# Fitting a minibinder to a DUF2019 domain

The surface this binder covered, on a DUF2019 domain-containing protein from Hyphomicrobiales, was built from two stretches of helix and loop, with hydrophobic and charged side chains mixed together. The 73-residue minibinder met it mainly with its first two helices.

Target sequence: MRSRASLIELDSTDALVEEFEKICLDQYECLLDRKIARYNRLVDKIIIILDELKLRSERQRLLPLLSHKNRQVRYQAAMATLLVAPARAKEALERLSKSHEFPQAADASIALDKLADGSFVPS

Starting binder: MTKEQKKEVKEVEKMVRKAVKIARAAGFSEEEVRDEGSFFAQRYFLSSPNENLLTEEEINKLVKEIMDKVLKE

Co-folded model of the target and the binder:
């Protein structure tokens, strides 16, 4: 979608949240298929959406995704809401880290370690 | 390797040690642990857009070295 940046400026917050969910589901498939390059391009798209939600002060609109059925959606929503709802976001990461569902269990555990030692600062 | 690249390698090794520990606790076989750990390391190396980019061949070599080291423990 060649005009996604322009579309994001015009899209409702509901549309941004739906797009965030779709991108996370794509990332989940990339992890299953070992498609690292595509996974990383999807990270860039997530950053664009998260920057716009931050500008609108609407990151909290991602909080319902903390209970999403898909573990990659839960992981990305947790990372995205650490500033607006640190307790809920950390709890979601803790559940993922204990879930034995890979790679999100490892990603979540590492994120929690980096939060605790200060090497990762949420934005 | 540069000082920054060496630091990145140490950081990835640290993360891989954590990932391996979690995968073993989840009941993965040693072959599955190596496969998941290798994929994990590759993803983190390739997610780092630095000007001191490692080639894919260099990344694969480093990943193998990290996994060989970590799995001996």

Binder helix 1 lay along the target from H100 to D113. Helix 2 shared part of that stretch and also reached target L31, R34, I36 and Y39. All structures and binding effects here were computed, not measured.

Each candidate was made from the best design so far, called the template, and compared with it. Residues belong to the binder unless identified as the target's.

## Helix 2 and the target's charged residues

The first candidate, R43P/Y44N, was predicted to destabilize the complex severely. In the template, R43 formed a salt bridge with target D107, and Y44 hydrogen-bonded to the same aspartate. The candidate could not be placed reliably on the target, perhaps because proline disrupted helix 2.

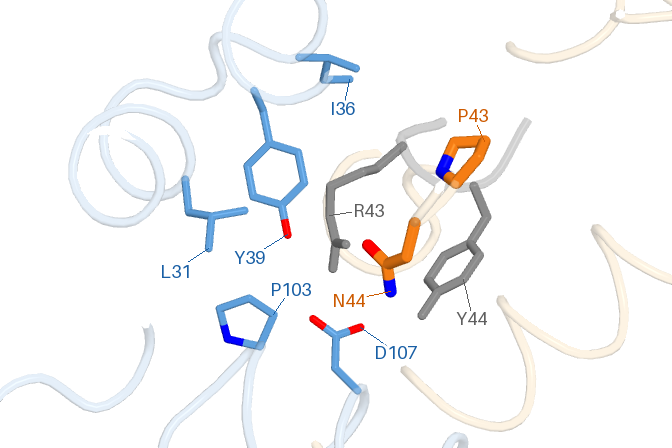
R43P/Y44N overlaid on the template's pose near target Y39 and D107, with old side chains gray, new ones orange and target residues blue. In every panel, a dashed line is a polar contact in that particular model; the text counts only contacts that most of the models share.

With E36Y/L46A, predicted affinity held roughly level, and the template stayed. Y36 gave up the glutamate's salt bridge to target R34 and its contact with target F102, while A46 only grazed target I36, where leucine had rested. Those contacts appeared dispensable.

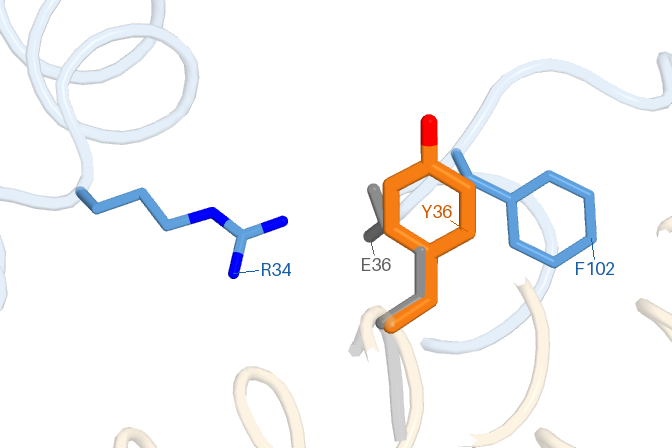
E36Y beside target R34 and F102.

Predicted affinity fell sharply for E11I/R43L. Position 11 had no lasting contact before or after, which pointed toward position 43. Leucine still lay against target Y39, but it had no polar group to replace the salt bridge to target D107.

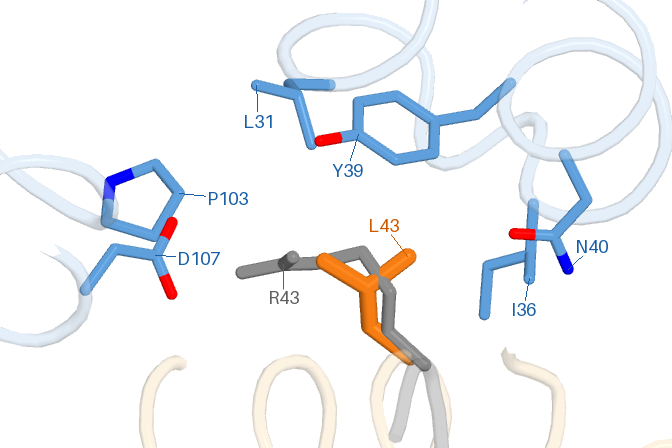
R43L among target L31, I36, Y39 and D107.

A26R/E36K was expected to bind about as well as the template and was not kept. R26 retained alanine's contact with target H100 and added hydrogen bonds to the backbone of target S97 and S99, while K36 lost the salt bridge to target R34. The effects may have cancelled, or both may have been small.

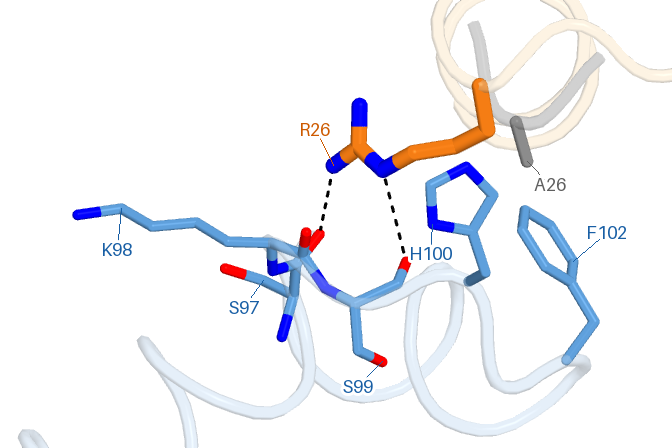
A26R near target S97, K98, S99 and H100.

## Around target F102 and D107

A23L/Y44R was predicted to stabilize the complex and became the template. L23 brought a larger hydrophobic side chain to target F102. R44 replaced tyrosine's hydrogen bond to target D107 with a salt bridge, although it sat near the like charge of target K114. F40 also gained contact with target P103. Either mutation could have supplied the benefit.

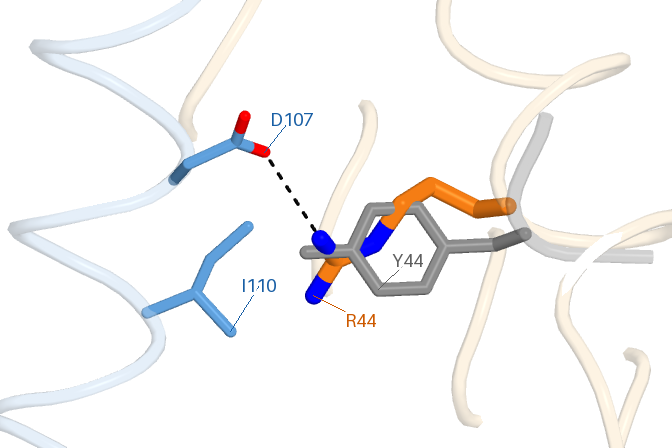
Y44R with target D107 and I110.

On this template, A19Y/D35W was expected to be a much weaker binder. A19 had rested against target F102, whereas the bulky tyrosine met target A106 and I110, and K18 lost its polar links to target S109 and D113. Crowding may have shifted helix 1. W35 also traded a salt bridge to target R34 for packing and a backbone hydrogen bond.

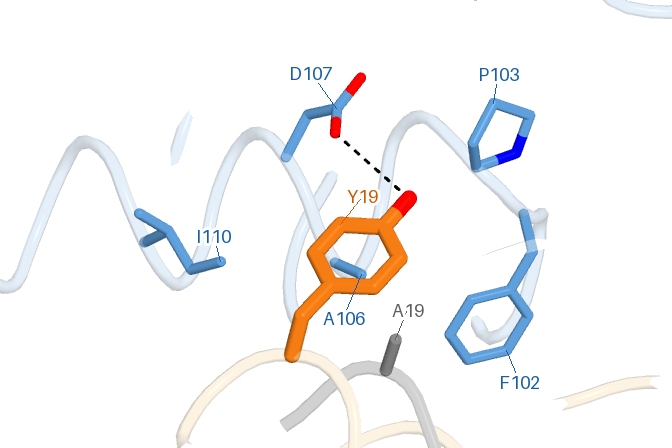
A19Y near target F102, A106 and I110.

F39G/R43K brought a steep fall in predicted affinity. Lysine preserved arginine's contacts, including the salt bridge to target D107, making glycine the likelier cause. It removed the ring that had covered target R34 and I36, and glycine also tends to loosen helices.

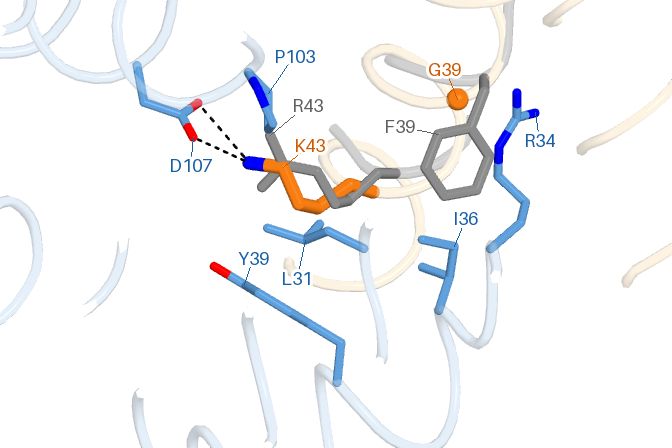
F39G/R43K facing target R34, I36, Y39 and D107.

The candidate L23F/A25L was expected to be a weaker binder. F23 reached target A106 as well as F102, while L25 lost alanine's faint touch on target H100. A19 parted from target F102 and K18 lost its hydrogen bond to target S109, suggesting that the added bulk unsettled helix 1.

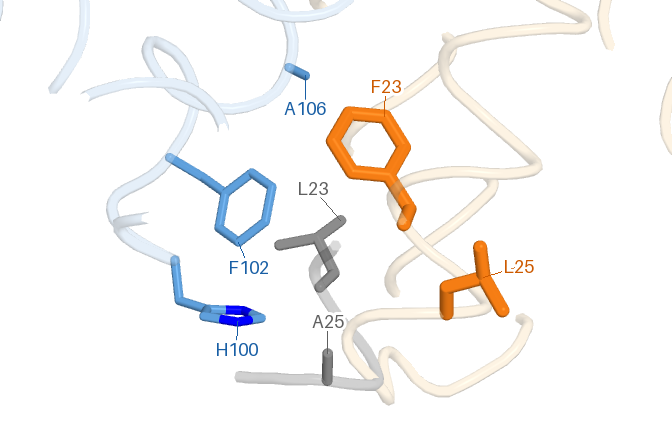
L23F/A25L beside target H100, F102 and A106.

A19H/F40L was predicted to destabilize the complex greatly. Both original residues had touched target F102, and F40 also spanned target P103, A106 and I110. No trustworthy bound arrangement emerged, so there were no new contacts to explain the result.

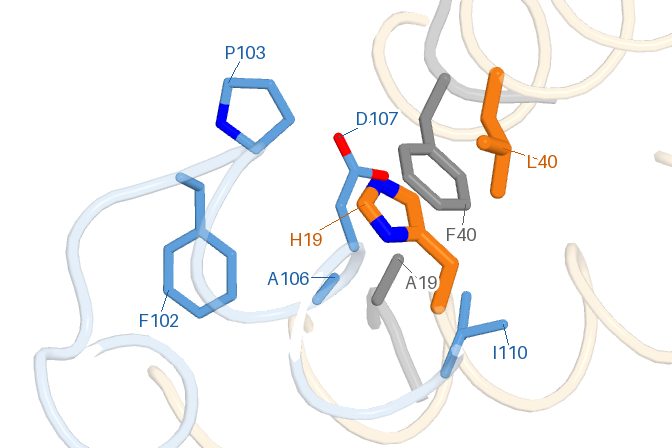
A19H/F40L with target F102, P103, A106 and I110.

For A19S/D35E, predicted affinity fell. E35 kept the salt bridge to target R34, but S19 lost alanine's contact with target F102, and I22 slipped off target A105 and A106. Even a small hydroxyl may have been unwelcome in this nonpolar spot.

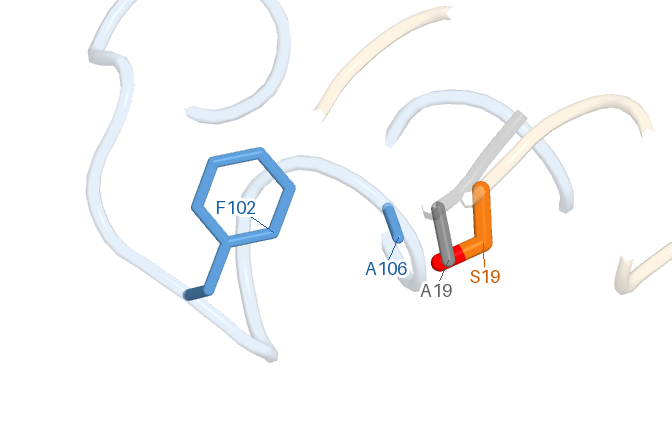
A19S next to target F102 and A106.

## The surface around target P103 and A106

E36D/F40Y left predicted affinity essentially unchanged and was not carried forward. D36 still paired with target R34. Y40 preserved phenylalanine's packing and added a hydrogen bond to target D107, whose value may have been offset by the cost of taking a hydroxyl out of water.

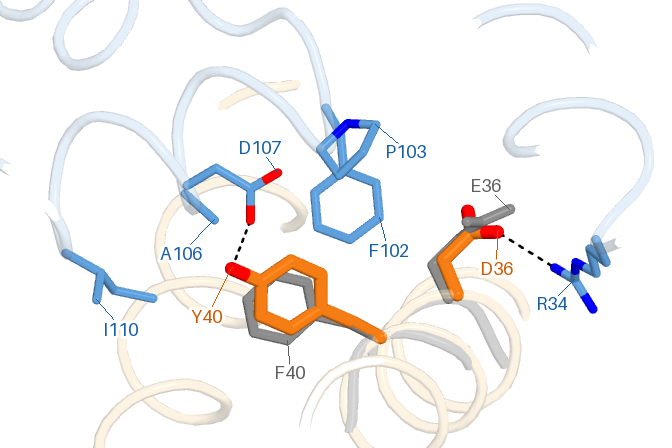
E36D/F40Y near target R34, P103, D107 and I110.

With I22M/R43Y, predicted affinity rose, and this candidate became the template. Flexible M22 kept isoleucine's contacts with target A105 and A106 and extended to target F102 and S109. Y43 gave up arginine's salt bridge but hydrogen-bonded to target Y39 and D107, adding packing against target P103. Both mutations broadened contact, and neither was tested alone.

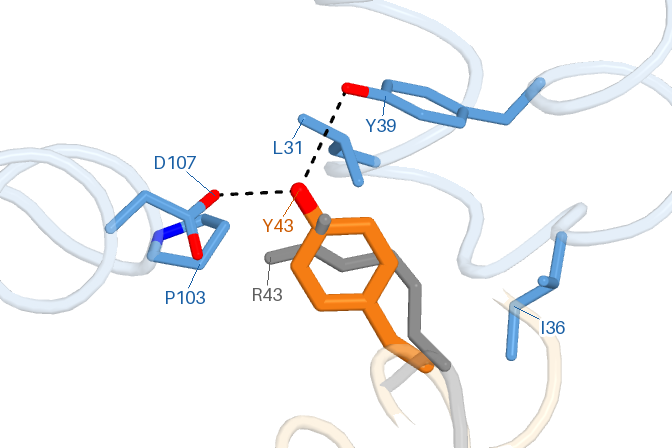
R43Y among target L31, I36, Y39, P103 and D107.

A19R/L46A was expected to be a far weaker binder than this new template. Where alanine had only brushed target A106, R19 pressed against it and formed a salt bridge with target D107, but F40 lost target P103 and A106. A46 largely withdrew from target I36 and N40. Since L46A had been tolerated in an earlier pair, crowding by arginine seemed the likelier cause.

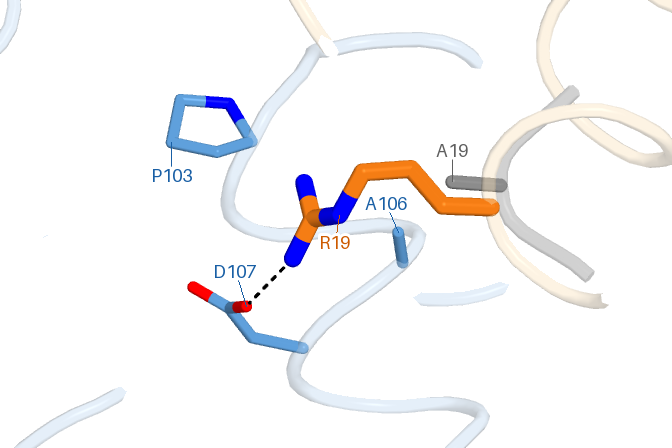
A19R beside target P103, A106 and D107.

A large drop in predicted affinity followed E11Q/F40L. In this template E11 formed a salt bridge with target K114, which neutral glutamine could not keep. Leucine only skimmed target A106 and D107, whereas phenylalanine had covered target P103, A106 and I110. Both losses may have mattered.

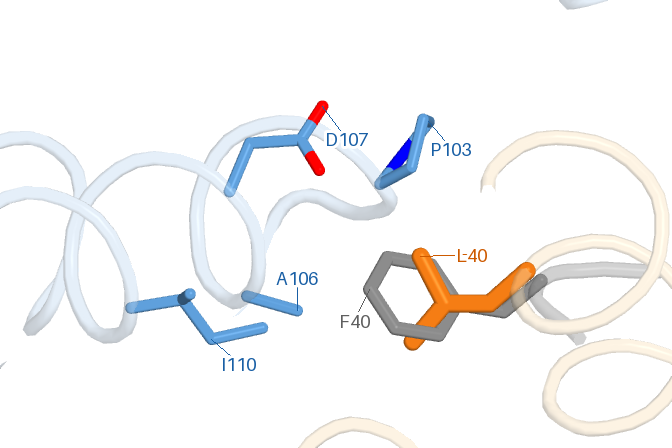
F40L facing target P103, A106, D107 and I110.

F40N/Q42W was predicted to destabilize the complex markedly. Small, polar N40 lost the ring's packing, and W42 did not hold glutamine's contact with target I36. Y43 also stopped packing against target L31, P103 and D107, hinting that F40 had helped position it.

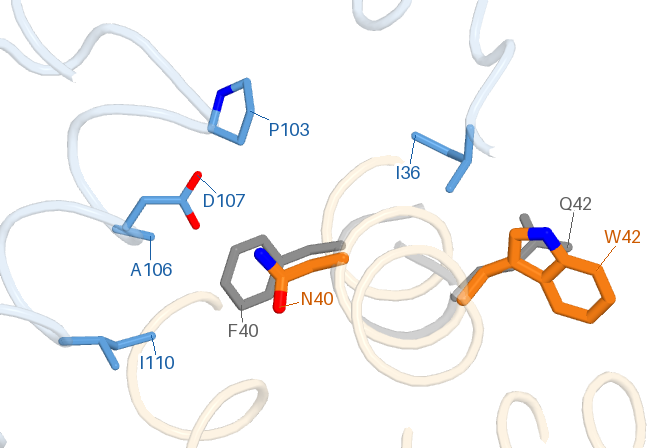
F40N/Q42W with target I36, P103, A106 and I110.

Predicted affinity dropped steeply with L23M/F40M. M23 still met target F102, as leucine had, but M40 kept only target P103, losing target A106 and I110. Hydrophobicity alone seemed insufficient at position 40, where a flexible chain covered less than a flat ring.

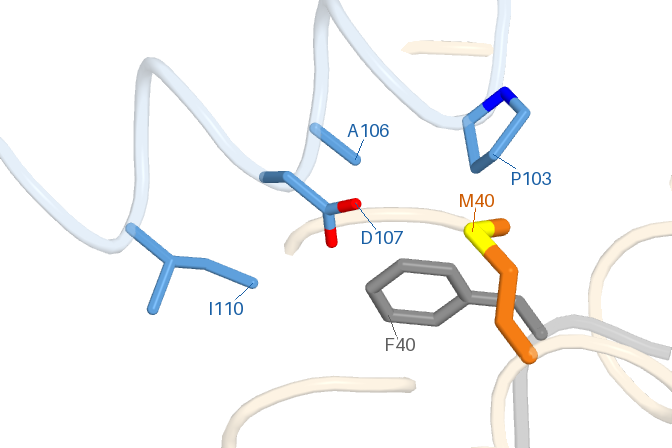
F40M near target P103, A106, D107 and I110.

## Helix 1 and the loop after helix 2

M22S/E51R was expected to be a weaker binder. Serine was too short to reproduce methionine's packing across target F102, A105, A106 and S109. In the loop, the charge reversal removed E51's salt bridge to target R41. Either loss could have accounted for the decline.

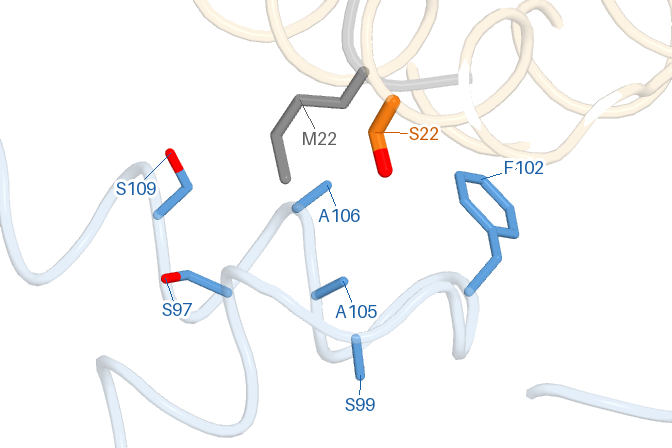
M22S beside target F102, A105, A106 and S109.

## What this target wants from a binder

The best design carried I22M/A23L/R43Y/Y44R. It had a confidently modelled interface and was expected to be a much stronger binder than the starting design.

Final binder: MTKEQKKEVKEVEKMVRKAVKMLRAAGFSEEEVRDEGSFFAQYRFLSSPNENLLTEEEINKLVKEIMDKVLKE

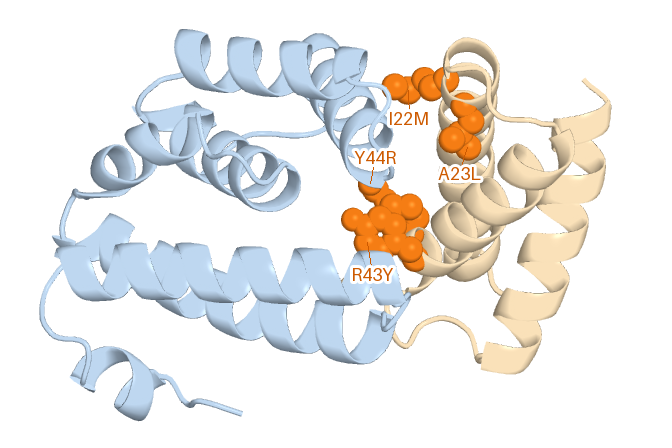
The final complex, with the target pale blue, the binder pale orange and side chains that differ from the start as orange spheres.

Because mutations came in pairs, preferences at single positions remain inferences. On helix 2, the predictions favored an aromatic face: F39 over target L31, R34 and I36, phenylalanine or tyrosine at 40 over target P103, A106 and I110, and Y43 combining packing with hydrogen bonds. Target D107 appeared to want polar partners, supplied by Y43 and R44.

On helix 1, they favored a small alanine at 19, with nonpolar M22 and L23 against target F102. Salt bridges from E11, K18, D35 and E51 accompanied this core, though their individual worth was unresolved, and position 36 tolerated varied side chains.

The predictions argued against proline or glycine in helix 2, larger or polar residues at 19, and nonaromatic residues at 40. They also disfavored gaining a salt bridge at the expense of the central hydrophobic packing.